# Side-chain changes in a nanobody against a single-stranded DNA-binding protein

The target is a single-stranded DNA-binding protein from Streptomycetaceae: MAVNGTQVTVIGNVATEVTYALTPGGVPVANFRLASTERRFDRAREVWVDGETQWLTVTAWRSLAGHLIDSLAKGDPVVVSGRLRVREWAEGEVKRSRVEIDARSVGHDLSRGTSRFSWAAGGRGGVPEEAGGGAGVAFGEAVPGWIVDALRGRRAAAGGDGPAAEGESGGDT

The starting binder is a nanobody, numbered sequentially along its chain: QLQLVESGGGLVQAGGSMRLSCAASRNIEDYPMGWHRQAPGKQRELVAKILFRGISYADSVKGRFTISRDNTKNTVYLQMNSLKVEDTAVYYCAAVDPATEDKYWGQGTQVTVSS

Predicted structure:
Amino acid sequence: MAVNGTQVTVIGNVATEVTYALTPGGVPVANFRLASTERRFDRAREVWVDGETQWLTVTAWRSLAGHLIDSLAKGDPVVVSGRLRVREWAEGEVKRSRVEIDARSVGHDLSRGTSRFSWAAGGRGGVPEEAGGGAGVAFGEAVPGWIVDALRGRRAAAGGDGPAAEGESGGDT
Amino acid sequence: QLQLVESGGGLVQAGGSMRLSCAASRNIEDYPMGWHRQAPGKQRELVAKILFRGISYADSVKGRFTISRDNTKNTVYLQMNSLKVEDTAVYYCAAVDPATEDKYWGQGTQVTVSS
């Protein structure tokens, strides 16, 4: 068990299909390859240029593994935070290494696009509620979505109990 | 296992245009792909690459060269416009398997730009 493992945050793109499996002990695990390309500012030309690409394996466990397989596709821009590991091995006389991250968190990089969030099914577990009956909280429609989300976050942090936004229709995409 | 075959090279006058093709032996939709070139007596240099939705070019070709991909034909192209004598080189297609990091190269196609 590592006590003071190296914590890293890496930004890049999902480079392979997300694989999903159960260990012999029944623990979910998911893996994918992450491509992270450095960008640097060329002061002489005043433009950003791409540098070298670093390749990493991202591993996620338990519920995060299931959320990844349901959420990510090849090419998706992502931010990954977790513990760094470097695996080394030999192929004949050639030494090889692979950088890996045991992910604590993975999200879409919203600087590159948009994403739609859904809470995990049964996240509040065991408490039966009527299907589909949530009351909406009215917000001004001219208000940008990020302001609406911030106001919801402030109410939740201050102990406010406003209901979630209107739920999904049965035929959503 | 992946094979890449370049075509489309030849002799062209300065200021002219040429399109290179790189045919892959199998589906390359998700492979990072690129074009490199090697002039006589010089090291091979990156010219253009496609990495997912990102495209980048060497400064020396920006605005003149365009990389593109046709996944239905398993082919990557390099459209070269406003060619200069210094663009003379052997042009190589490259791909990287993201799972293994193995690199695959074609055999190259000669481009000669005459003044």

All structures and binding outcomes here come from computation, and none has been measured.

## Side chains in CDR1 and CDR2

Would a variant with D30->N in CDR1, plus K49->E and F52->Y in CDR2, bind less well than the starting nanobody? Yes, it is predicted to bind less well. The changes remove a negative charge, reverse a positive one and add a hydroxyl to an aromatic ring. Neither design can be placed reliably on the target, so contacts offer no explanation, and no single change can be blamed. The start remains the template, meaning the best design so far, on which the next variant is built.

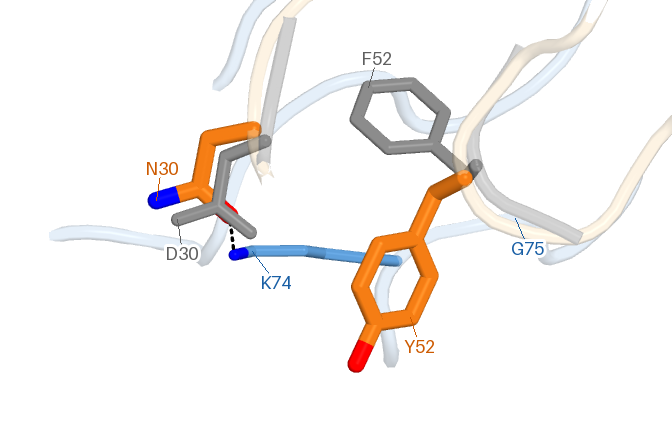
F52->Y and D30->N near target K74 and G75, with the old binder laid onto the new pose, old side chains in gray, new ones in orange and target residues in blue. Dashes in these pictures mark polar contacts in a single prediction; the text follows the consensus of the predictions, so the two can differ.

Does K49->F, in CDR2, hurt or help binding? It hurts, according to the prediction. A flexible, charged side chain becomes a hydrophobic ring, and the pose is still uncertain. Both variants that remove this lysine fare worse, which hints that it is useful. The template keeps it.

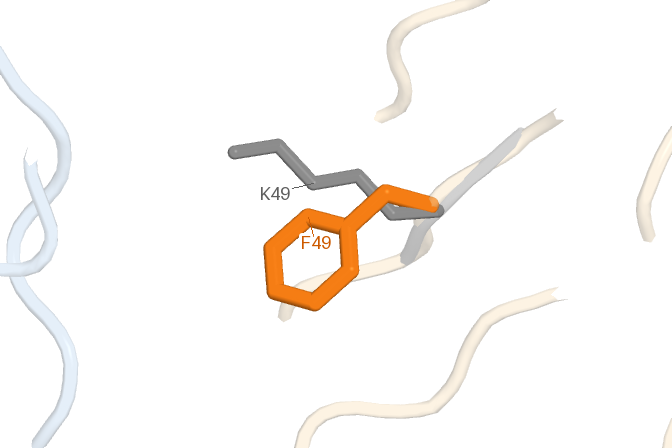
K49->F, with the old binder laid onto the new pose and no target residue close enough to draw.

Will the target be bound less tightly after P32->L in CDR1, with V96->Y and P98->L in CDR3? Yes, modelled binding weakens, and the changes are dropped. Replacing prolines may loosen the loops while tyrosine adds bulk, but without a dependable pose for either design, the cause stays open.

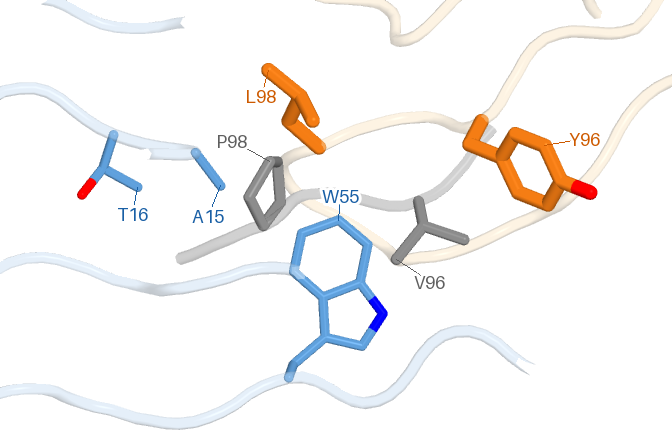
P98->L and V96->Y beside target A15, T16 and W55.

## The CDR3 loop

Would the P98->Q variant bind less well than the template? Yes, weaker binding is predicted, so proline stays. Again there is no trustworthy pose to inspect, but this time the change stands alone. Proline's ring restricts the backbone in a way glutamine cannot, suggesting that CDR3 benefits from that restraint.

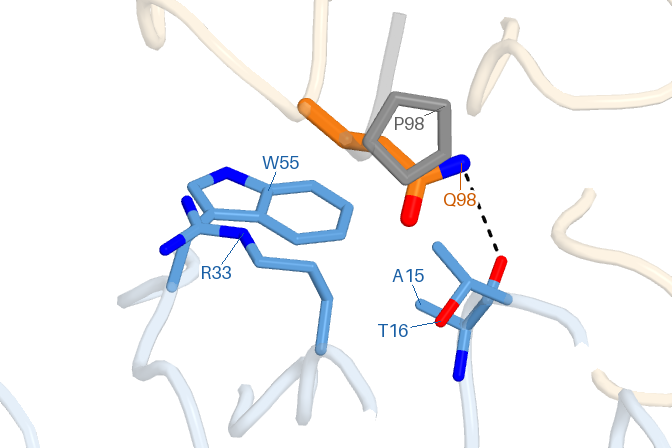
P98->Q with target A15, T16, R33 and W55.

Does A99->E, one position along, hurt or help? It helps predicted binding. The nanobody now takes a defined pose, in which its E99 rests against target T16 and makes a backbone hydrogen bond to target R98. The longer side chain may give T16 more surface to meet than alanine can, although the earlier pose is too uncertain for a direct comparison. This variant becomes the template.

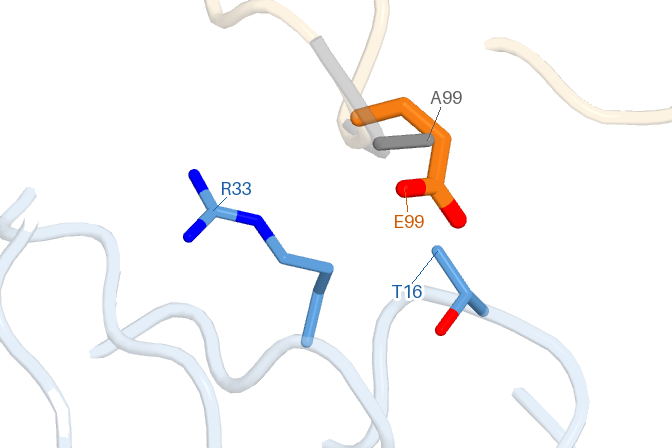
A99->E next to target T16 and R33.

Will the target be held less tightly after A94->K, at the base of CDR3? No, about equally tightly in the model. The pose moves, but neither alanine nor lysine keeps a steady contact with the target. The added charge seems to have no partner to work with, and the template retains A94.

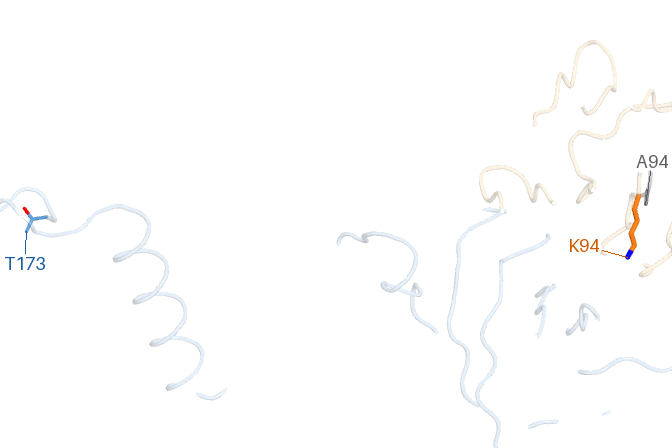
A94->K with target T173.

Would the V96->G variant bind less well than the template? No, it is expected to bind about as well. The binder's valine lies against target W55, whereas glycine, with no side chain, loses that contact, and the pose shifts. This piece of hydrophobic packing appears dispensable, but removing it gains nothing, so V96 stays.

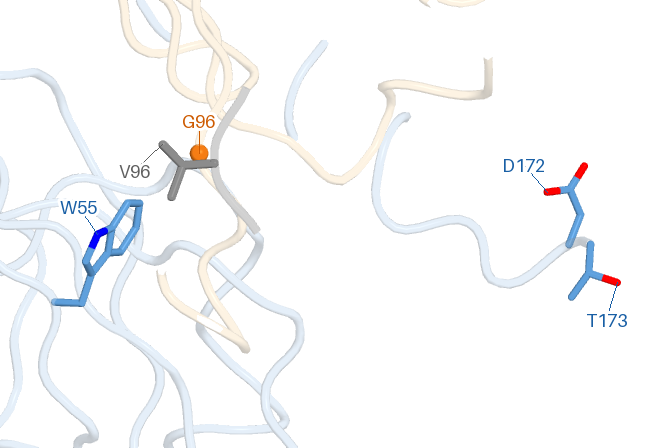
V96->G near target W55, D172 and T173.

## Positions across the three loops

Is S56->T, in CDR2, a help or a hindrance? Neither, by the prediction. Serine only grazes target D50, and threonine does the same. Keeping the hydroxyl and adding a methyl group is a modest alteration at the edge of the interface, and it is not carried forward from this variant.

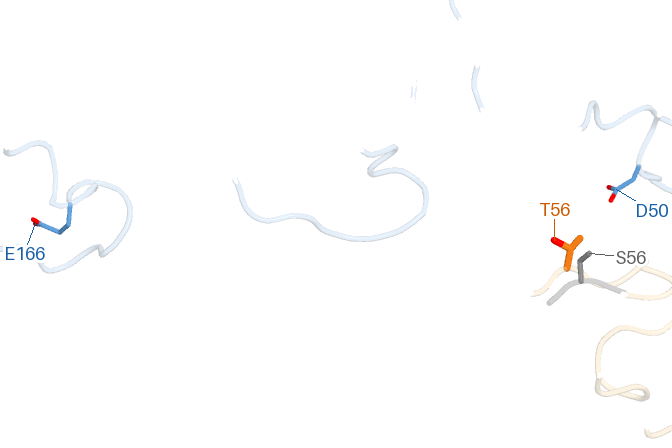
S56->T with target D50 and E166.

Will the target be bound less tightly after P32->F in CDR1? No, computed binding is about the same. Proline packs against target W55, while the larger phenylalanine also reaches target A15, A35 and T173. A close approach between positive charges, binder K62 and target R39, disappears too. Both effects look favorable, so the contacts do not explain the lack of improvement. The template keeps P32.

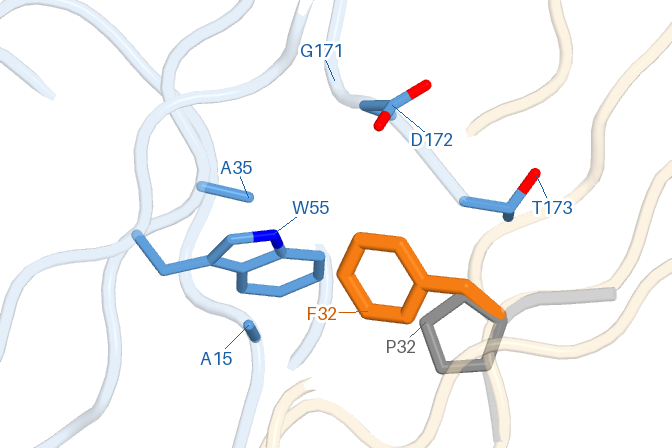
P32->F among target A15, A35, W55 and G171 through T173.

Would a variant with only P98->L, in CDR3, bind less well than the template? Yes, far less well in the prediction. The template's proline nestles against target A15, T16 and W55, and its backbone hydrogen-bonds to target R33. With leucine, the nanobody no longer has a reliable placement. Leucine is hydrophobic too, so the likely loss is proline's compact ring and the backbone shape it imposes. P98 stays.

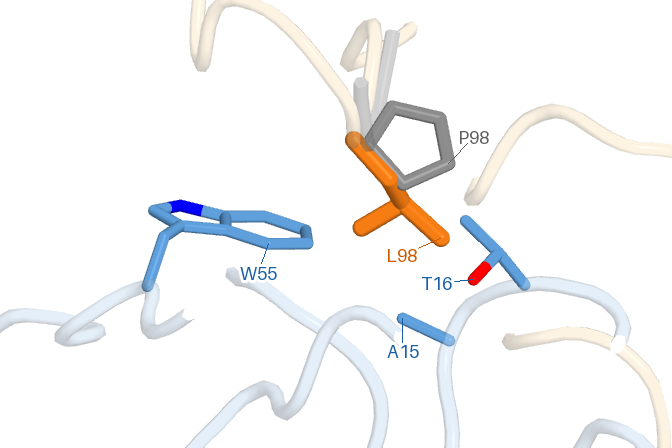
P98->L beside target A15, T16 and W55, with the variant laid onto the earlier design's pose.

Does K103->L, toward the end of CDR3, hurt or help? It hurts modelled binding and is set aside. The lysine has no lasting contact with the target, yet the leucine variant's pose becomes uncertain. No direct contact accounts for this. An effect on the loop's shape or the binder's charge balance is possible.

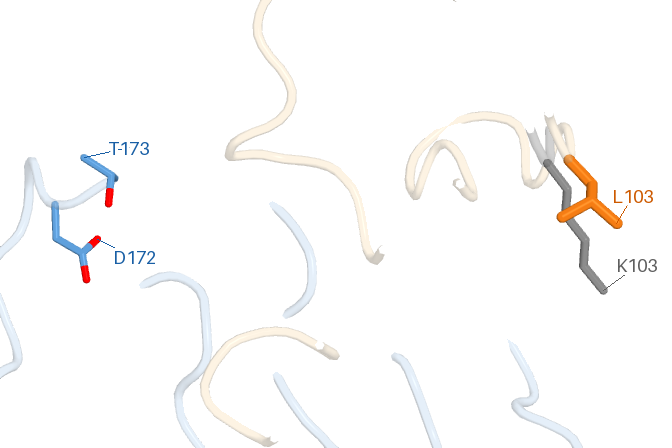
K103->L with target D172 and T173.

## CDR2 and the neighboring loops

Will binding be less tight after L51->T in CDR2? No, it is predicted to be about as tight. Leucine leans on target N13, while the smaller, polar threonine finds no steady partner. The nanobody repositions, bringing its D30 against target K74, its F52 against target N13 and its R53 against target T37. In exchange, F52 leaves target G75, and R53 loses its salt bridge to target D76. Gains and losses plausibly cancel, and the template keeps L51.

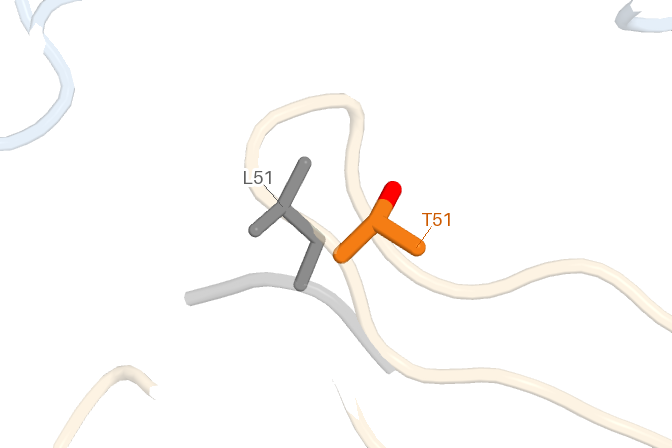
L51->T, with the old binder laid onto the new pose and no target residue near enough to show.

Would the G34->Y variant, altered in CDR1, bind less well than the template? No, about as well in the model. Glycine makes no stable target contact, and tyrosine, for all its size, only brushes target W55. Binder K62 again moves away from target R39 without evident benefit. There seems to be room for a ring here but little for it to do, so G34 remains.

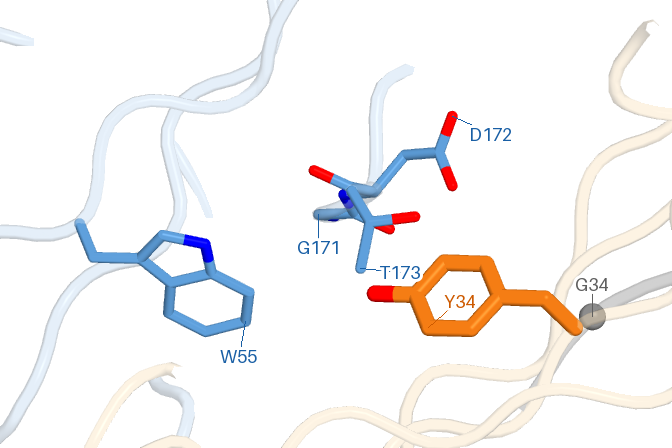
G34->Y near target W55, G171, D172 and T173.

Does F52->G, in CDR2, hurt or help binding? It helps in the prediction, and this variant becomes the template. Phenylalanine covers target A15, K74 and G75, whereas glycine has only a glancing contact with K74. As the pose shifts, binder E29 gains a backbone hydrogen bond to target K74, and binder E99 trades its packing on target T16 for a salt bridge with target R98.

Removing the ring may let the nanobody settle more favorably, or glycine may allow the loop an easier turn. Binder K62 also separates from target R39, but that happens in variants that bring no improvement, so it is unlikely to be the whole reason.

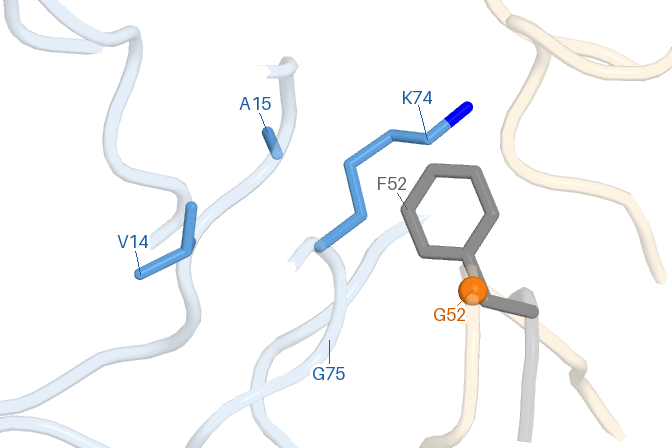
F52->G beside target V14, A15, K74 and G75.

## Where CDR3 and CDR2 meet the target

Will the target be bound less tightly after P98->F in CDR3? Yes, predicted binding is far weaker. In this template, proline still sits against target A15, T16 and W55, with its backbone bonded to target R33. Phenylalanine could in principle stack on the tryptophan, but the variant finds no convincing pose. As with leucine, shape and backbone restraint seem to matter more than hydrophobic area, and P98 is retained.

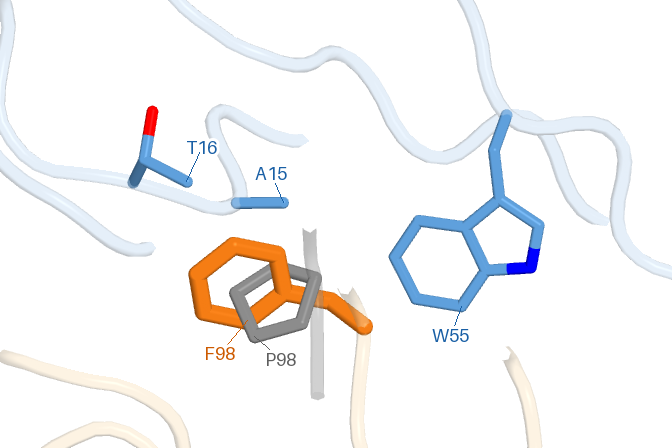
P98->F with target A15, T16 and W55.

Would a variant combining G54->N and S56->T in CDR2 with E99->Q in CDR3 bind less well than the template? No, it is predicted to bind better, and all three changes enter the template. The pose shifts, and N54 packs against target G75, which glycine only skims. Position 56 has no steady contact before or after. Q99 keeps the backbone hydrogen bond to target R98 but gives up glutamate's salt bridge to that residue and its packing on target R33.

The fuller contact at position 54 is a plausible contributor, and S56->T alone makes little difference on an earlier template. Still, no variant isolates the source of the gain. It does appear that position 99 can do without a negative charge in this setting.

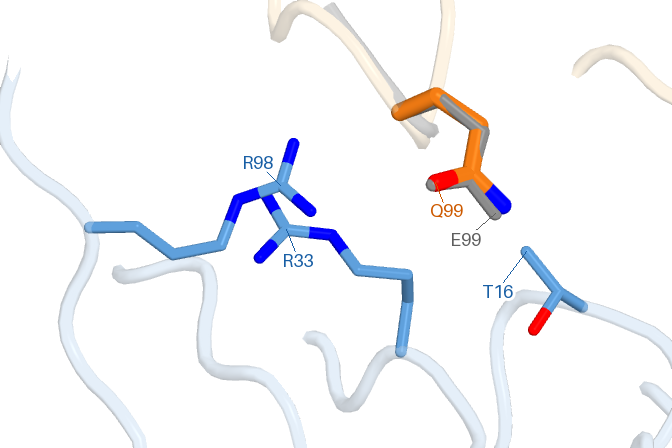
E99->Q near target T16, R33 and R98.

Do L51->N and N54->L in CDR2, together with P98->D in CDR3, hurt or help? They hurt predicted binding badly, and none is kept. In the template, L51 lies against target A15, K74 and G75, and N54 also meets G75. Binder P98 packs against target T16 and W55 while hydrogen-bonding through its backbone to target R33. The variant cannot be placed with confidence. Losing proline is the natural suspect, given the other replacements there, but swapping the polar and hydrophobic side chains in CDR2 may also contribute.

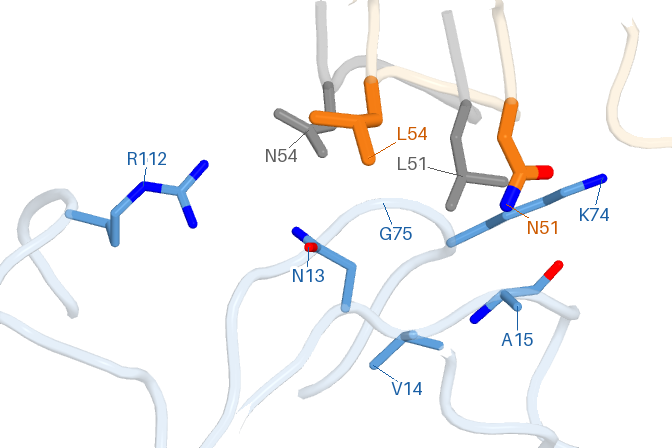
L51->N and N54->L among target N13, V14, A15, K74, G75 and R112.

## The whole interface

The best design overall carries F52->G, G54->N, S56->T and A99->Q relative to the start. It is predicted to bind far better than the starting nanobody, with moderate confidence in the modelled interface.

Its sequence is: QLQLVESGGGLVQAGGSMRLSCAASRNIEDYPMGWHRQAPGKQRELVAKILGRNITYADSVKGRFTISRDNTKNTVYLQMNSLKVEDTAVYYCAAVDPQTEDKYWGQGTQVTVSS

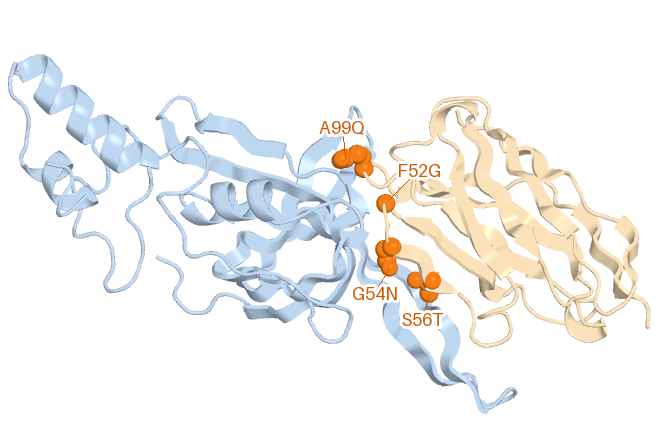
The final complex, with the target in pale blue, the binder in pale orange and side chains that differ from the start as orange spheres.

The predictions most clearly favor proline at binder position 98, where its ring meets target T16 and W55 and its backbone bonds to target R33. Every variant that replaces it fares worse. Nearby, binder V96 and E101 also pack against W55, and E101 forms a salt bridge with R33, though the valine appears replaceable. At position 99, the favored designs have a long polar side chain, glutamate or glutamine, and a backbone hydrogen bond to target R98.

In CDR2, the predictions prefer glycine to phenylalanine at position 52. In the best design, the hydrophobic L51 covers target A15, K74 and G75, and the polar N54 adds packing against G75. Complementary charges surround these contacts: binder D30 pairs with target K74, binder R53 with target D76, binder K49 with target D50, and the framework's E45 with target R45. Binder E29 adds a backbone hydrogen bond to target K74, and framework L46 rests against target D50. Most of these surrounding contacts are not tested individually.

The predictions argue against replacing binder P98 or exchanging binder K49 or K103 for hydrophobic residues, and they show no reward for extra bulk at positions 32, 34 or 94. They favor a binder with a proline-shaped CDR3 against target W55, a CDR2 free of bulk at position 52, and matching charges around the rim.